# Interface edits in a minibinder against a DUF2007 protein

The site on the DUF2007 domain-containing protein from Bacteroidales bacterium posed a mixed chemical problem: a binder had to cover a nonpolar helical surface while accommodating the acidic side chains around it, which are costly to strip of water.

Target sequence: MEQERTVVIREYDSPTEAAIVEGLLKANGIPCFLSNVHNPYPMPLGNSQINNVKLYVLEKDKDAAVALIENPPSED

Starting 78-residue minibinder: SGEAEARRELSRIIEEAPSFPAMLRGFSEVFKVYSPDEVERVTNILEELLAKSKRARNAIKYARLFVEIEKALAAANQ

Target T16, I20 and L24 lined one helix, with D13 and E17 toward one end and a tail running from P72 to D76 nearby. The binder met this surface with helices 2 and 4. Each mutant was built on and compared with the best design so far, called the reference. All structures and outcomes were computed, and none was confirmed by experiment.

## S11R/A63L

The predictions suggested that S11R/A63L may well bind more tightly than the starting design. Neither binder position, 11 in helix 1 or 63 in helix 4, held a steady target contact before or after, although binder A59 newly rested against target P72. Leucine may have adjusted the packing of helix 4, and arginine may have complemented the target's negative charge, but the effects were not separated. Both edits were carried forward.

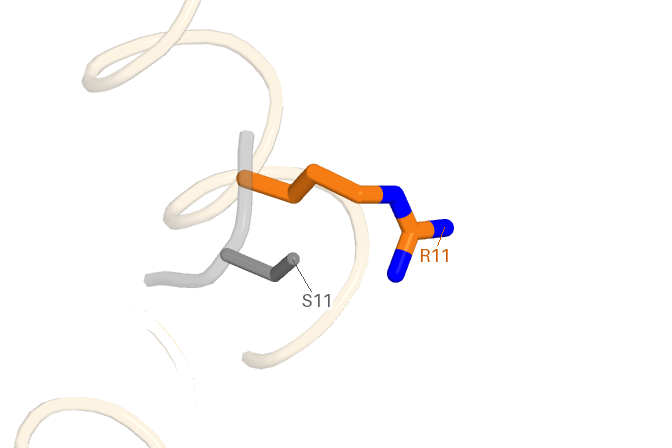
Binder edit S11R, with the old side chain gray and the new one orange; target residues, blue in other close-ups, are too distant to appear. Here and below, any dashes link polar atoms that lie close in one sampled model; the text goes by what most predictions agree on, which may be fewer bonds.

## N58M/L65F/E70A

Judged against the reference, the predicted hold of N58M/L65F/E70A was far looser. In binder helix 4, N58 had skimmed the target's tail, L65 had lain against target I20, and E70 had hydrogen-bonded to target T16. The mutant could not be placed reliably. Alanine cannot supply that side-chain hydrogen bond, and phenylalanine may have crowded I20, so more than one cause was plausible.

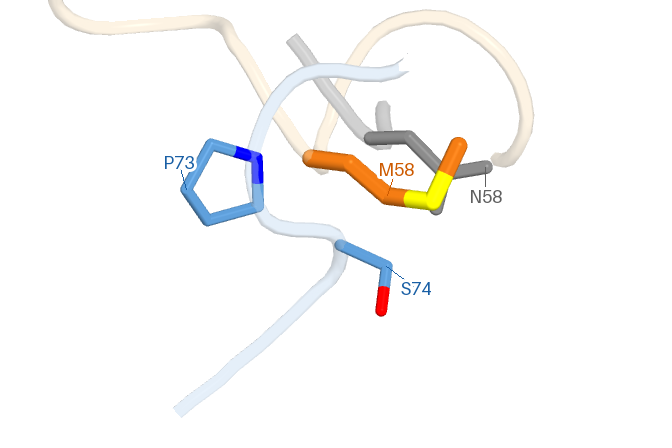
Binder edit N58M beside target P73 and S74.

## S28L/F66W

The computed binding outcome for S28L/F66W was a large loss. Binder S28 in helix 2 had hydrogen-bonded to target S14 and E17, while binder F66 in helix 4 had covered target T16 and I20. No dependable complex emerged. Leucine may have forced nonpolar bulk into a tight polar spot, although this mutant alone could not distinguish that from an effect of the larger ring.

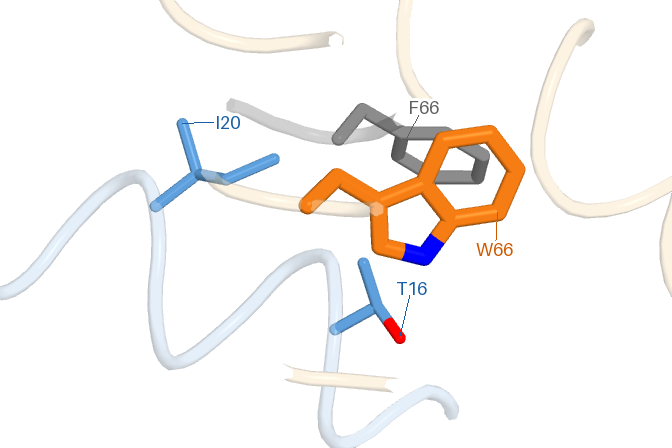
Binder edit F66W with target T16 and I20, the mutant overlaid on the earlier design's pose.

## S28K/A59R

With S28K/A59R, predicted affinity fell sharply. Long cationic side chains replaced binder S28, beside target S14 and E17, and binder A59, against target P72, and the binding geometry became uncertain. Positive charge might seem suited to an acidic target, but these closely apposed positions may have lacked room for it.

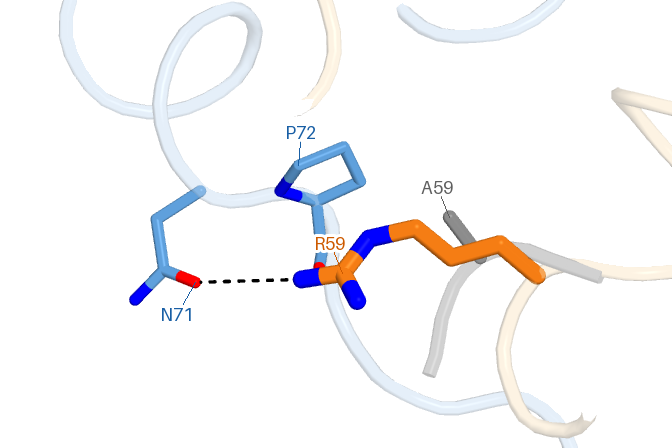
Binder edit A59R beside target N71 and P72.

## A4R/S28A/L65K

For modelled binding, A4R/S28A/L65K was beneficial. Binder A28 gave up the serine's hydrogen bonds and only grazed target S14 and E17, suggesting that small size mattered more there than the hydroxyl. Binder K65 lay against target I20 as leucine had, presumably through its methylene groups. Position 4 in helix 1 stayed off the interface, and binder A59 lost contact with target P72. The contacts did not explain the gain, though added positive charge might. All three edits entered the reference.

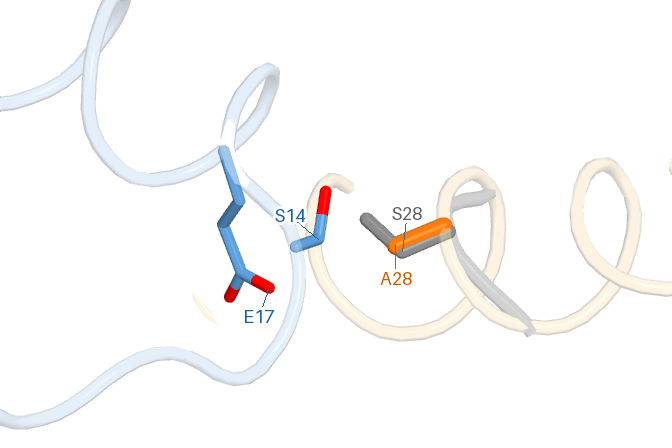
Binder edit S28A beside target S14 and E17.

## F20V/F66Y

The F20V/F66Y mutant was expected to bind far less tightly than the reference. Binder F20 in helix 2 had met target P72, and binder F66 had covered target T16 and I20; their replacements could not be located with confidence. Valine may have been too short to reach the proline, or the tyrosine hydroxyl may have been buried without a partner.

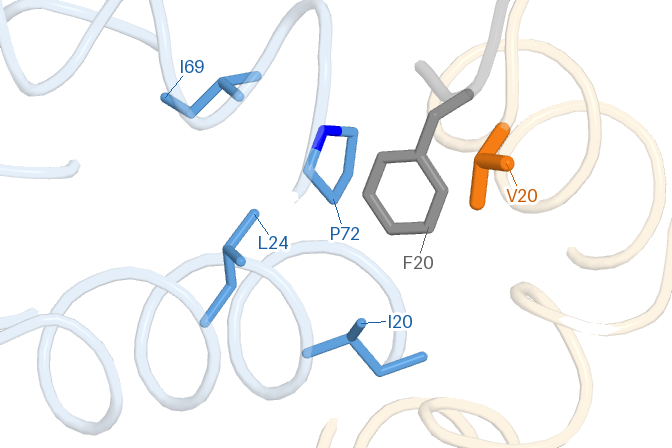
Binder edit F20V with target I20, L24, I69 and P72, the mutant overlaid on the earlier design's pose.

## L24H/K61Y

Against the reference, the modelled grip of L24H/K61Y was much weaker. Binder L24 in helix 2 had nestled against target E17 and I20, whereas binder K61 in helix 4 had only brushed target E75. No trustworthy arrangement was obtained. Polar histidine was plausibly a poor partner for isoleucine, and tyrosine also removed a positive charge near the acidic tail.

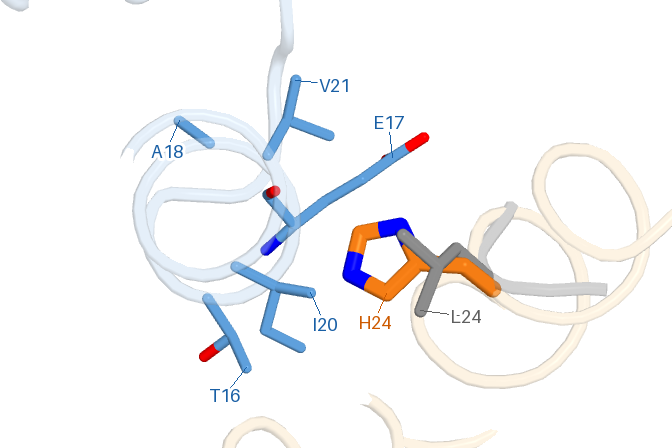
Binder edit L24H with target T16, E17, A18, I20 and V21, the mutant overlaid on the earlier design's pose.

## F20H/R25Q/Y62N

F20H/R25Q/Y62N brought a large loss in predicted binding. Binder F20 and Y62 had both leaned on target P72, with Y62 also reaching target L24 from helix 4, and binder R25 had formed salt bridges from helix 2 to target D13 and E17. The mutant had no well-defined placement. Smaller, more polar side chains probably covered the nonpolar surface poorly, but the simultaneous loss of charge prevented attribution.

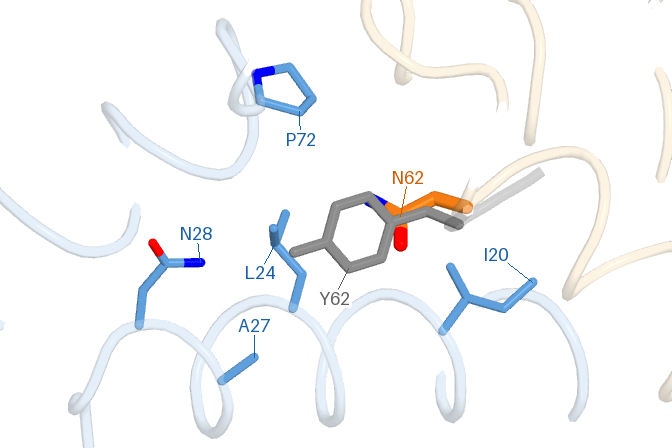
Binder edit Y62N with target I20, L24, A27, N28 and P72.

## K32R/E70Y/L73I

With K32R/E70Y/L73I, computed affinity fell. In helix 2, binder R32 preserved the salt bridge to target D13. Binder Y70 still rested on target T16 but lacked the glutamate's hydrogen bond, and binder I73 lost the leucine's faint contact with T16. Elsewhere, binder A59 regained target P72 and binder Y62 hydrogen-bonded to target N28. Poorer pairing around T16 may have outweighed these additions.

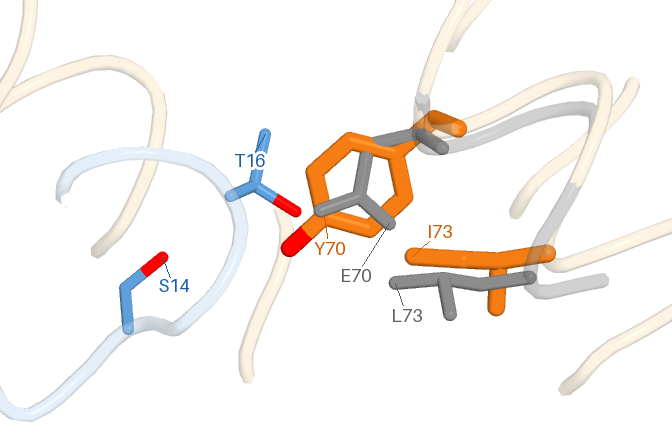
Binder edits E70Y/L73I beside target S14 and T16.

## R25P/I69V

For predicted binding, R25P/I69V was strongly detrimental. Binder R25 had paired with target D13 and E17, and binder I69 in helix 4 had sat against target T16. The new contacts could not be established. Proline removed both the charge and a backbone hydrogen-bond donor, possibly disturbing helix 2, while valine offered T16 less surface.

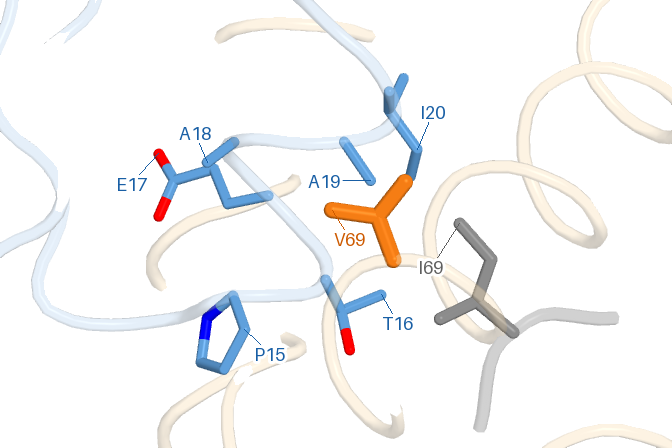
Binder edit I69V with target P15 through I20, the mutant overlaid on the earlier design's pose.

## S19K/I69A

The predictions indicated that S19K/I69A may well bind far less tightly than the reference. Binder S19, in a loop, had only fleeting contact with target E70, and the mutant settled into no reliable orientation. Alanine removed most of the binder I69 side chain that met target T16. Both truncations of I69 thus accompanied large losses, suggesting that its bulk mattered, although neither was tested alone.

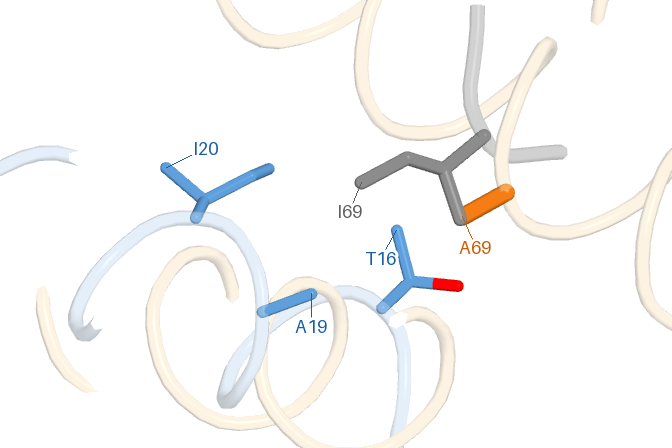
Binder edit I69A with target T16, A19 and I20, the mutant overlaid on the earlier design's pose.

## E29R/I45V

Judged against the reference, the predicted hold of E29R/I45V was far firmer. Binder E29 in helix 2 had placed a negative charge close to target D13. Its replacement made no steady target contact, nor did either residue at position 45 in helix 3. Binder F20 gained target L24 and binder F66 gained target E17, while binder R25 lost its salt bridges and binder Y62 left target L24.

Relief of charge repulsion was the likeliest explanation, since removing an unfavorable pairing can help without creating a new bond. A contribution from I45V could not be excluded, and both edits were carried forward.

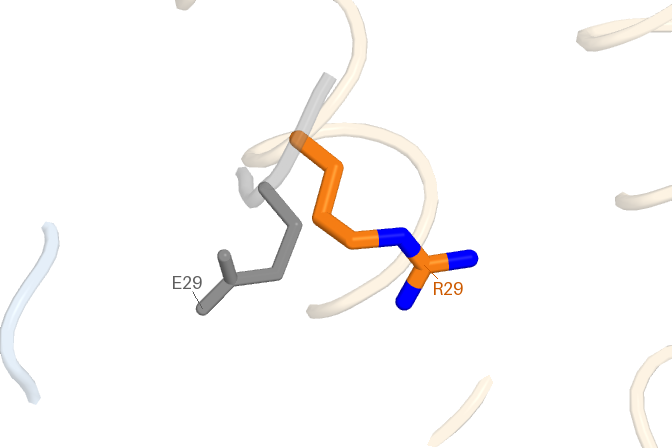
Binder edit E29R, with no target residue near enough to be drawn.

## P21N/L73Y

The modelled binding outcome for P21N/L73Y was a large loss. Binder P21, early in helix 2, had fitted against target I69 and E70, whereas asparagine only skimmed these and target R10 and E17. Binder Y73 gained contact with target P15. Losing the compact, rigid proline may have cost more than the tyrosine could return.

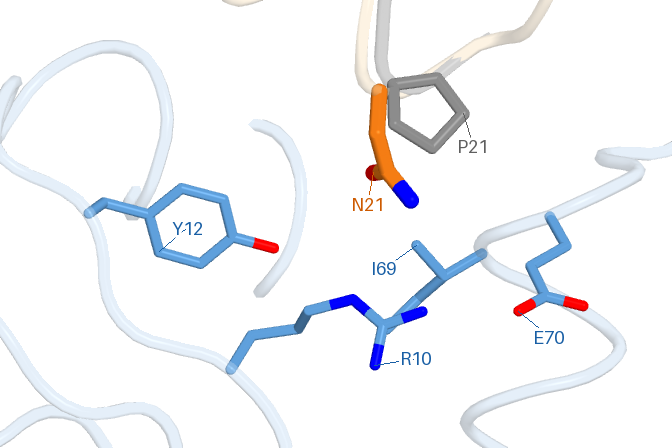
Binder edit P21N with target R10, Y12, I69 and E70.

## A28P/F66L

With A28P/F66L, expected affinity dropped steeply. Binder A28 had lightly touched target S14 and E17, and binder F66 had spanned target T16, E17 and I20. The mutant's position on the target was unresolved. Although small, proline could have distorted the middle of helix 2, and leucine lacked the broad face of the aromatic ring.

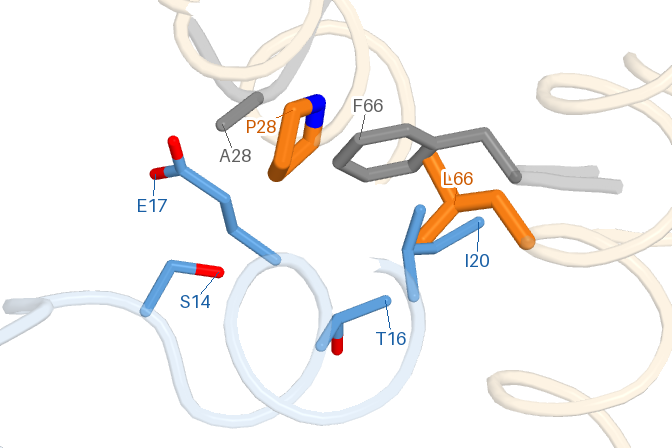
Binder edits A28P/F66L with target S14, T16, E17 and I20.

## R25P/R57K

For computed binding, R25P/R57K was highly detrimental. Binder P25 pressed on target E17, which arginine had by then only grazed, while position 57 in helix 4 had no steady contact either way. The binder shifted: its P21 exchanged target E70 for P72, and its F66 lost target E17. Because the reference already lacked the R25 salt bridges, backbone distortion by proline seemed the likelier cause.

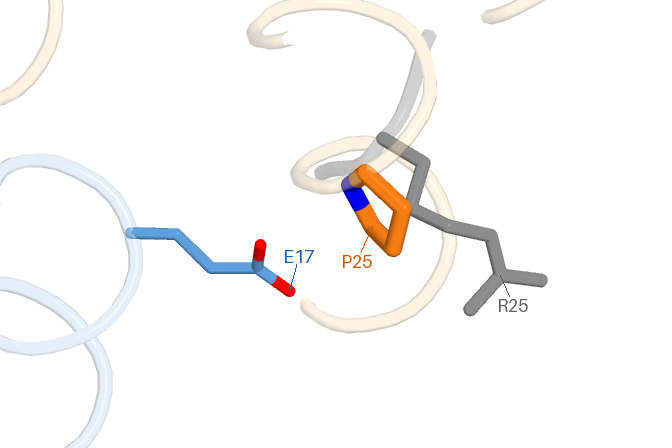
Binder edit R25P beside target E17.

## P21Y/N58H

P21Y/N58H was predicted to bind much less tightly than the reference. Binder Y21 retained target I69 and E70, reached target Y12 and hydrogen-bonded to target R10, and binder H58 hydrogen-bonded to target S74. However, binder F20 and F66 lost target L24 and E17, respectively, which binder Y62 and R25 took up. The added peripheral bonds may have come at the expense of how the central rings were seated.

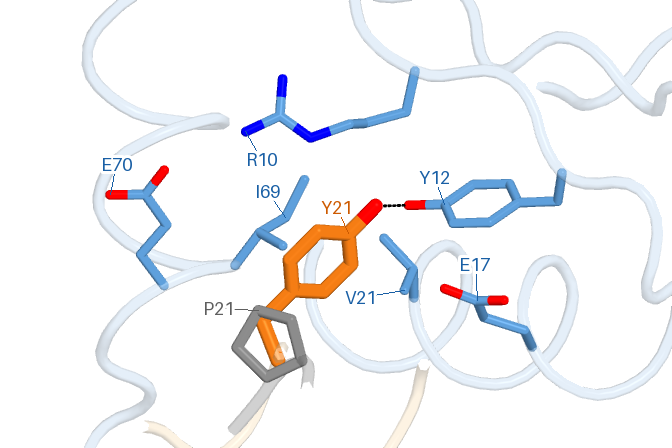
Binder edit P21Y with target R10, Y12, E17, V21, I69 and E70.

## R57V/N58H

Relative to the reference, the computed hold of R57V/N58H was far looser. Binder V57, like arginine, had no steady target contact, and binder H58 lay against target S74, which asparagine had only brushed. Binder Y62 gained target L24 and P72, but binder F20 and F66 again lost target L24 and E17. This recurrence cast suspicion on the shared N58H edit, though removing a positive charge may also have hurt.

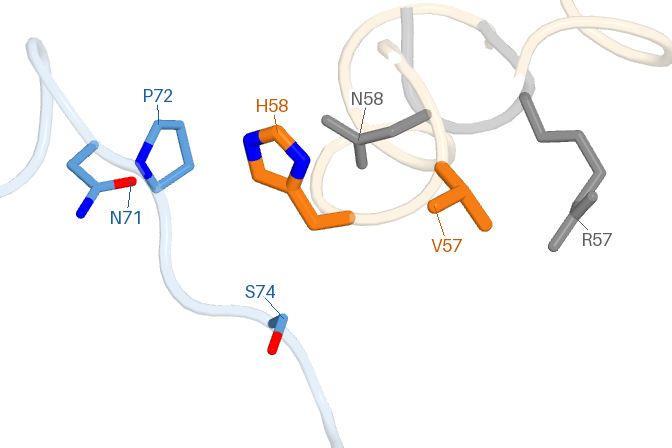
Binder edits R57V/N58H with target N71, P72 and S74, the old binder overlaid on the new pose.

## K65H/F66W

The predicted binding outcome for K65H/F66W was a wash. Binder H65 kept the contact with target I20, and binder W66 covered target T16, E17 and I20 as phenylalanine had. Tryptophan therefore appeared acceptable in this setting, which pointed toward S28L as the problem in the earlier S28L/F66W mutant, although the backgrounds differed. The reference was retained.

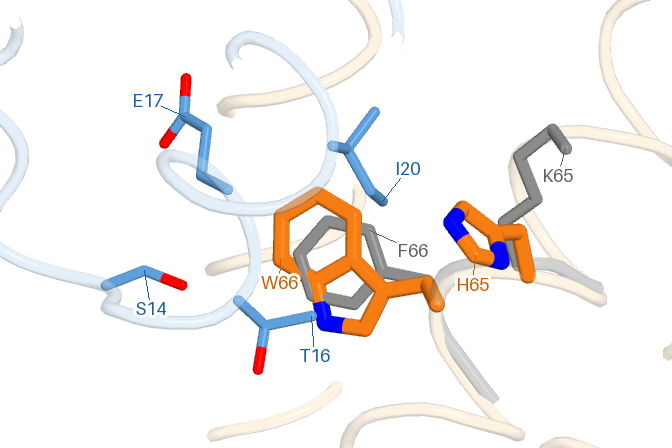
Binder edits K65H/F66W with target S14, T16, E17 and I20.

## The final design and the target's preferences

The best design carried A4R/S11R/S28A/E29R/I45V/A63L/L65K. It was predicted to bind far better than the start, with a confidently modelled interface.

Final sequence: SGEREARRELRRIIEEAPSFPAMLRGFARVFKVYSPDEVERVTNVLEELLAKSKRARNAIKYLRKFVEIEKALAAANQ

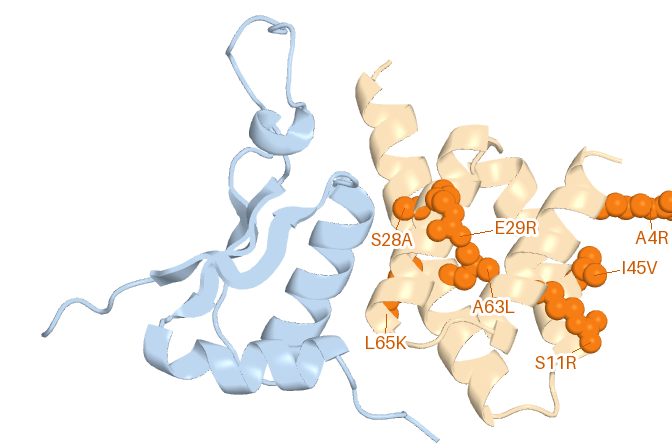
The whole final complex, with the target pale blue, the binder pale orange and side chains that differ from the start as orange spheres.

The predictions favored a nonpolar center. In binder helix 2, aromatic F20 covered target L24 and P72, compact P21 met target I69 and E70, and aliphatic L24 lay on target E17 and I20. From helix 4, binder Y62, K65, F66 and I69 converged on target I20, with the last two also covering T16. Binder position 66 appeared to prefer phenylalanine or tryptophan, position 69 a full-sized branched side chain, and position 28 a small, helix-compatible one.

Around that center, the favored design kept salt bridges from binder K32 to target D13 and from binder K61 to target E75, along with a hydrogen bond from binder E70 to target T16. Every improvement added positive charge, mostly outside direct contact, and the largest also removed the acid at binder position 29.

The predictions disfavored binder mutants with proline at 25 or 28, bulk at 28, smaller or more polar residues at 20, 24 or 69, or replacements for P21 or N58, even where new hydrogen bonds formed. Because the edits came in groups, each of these positional preferences remained an inference.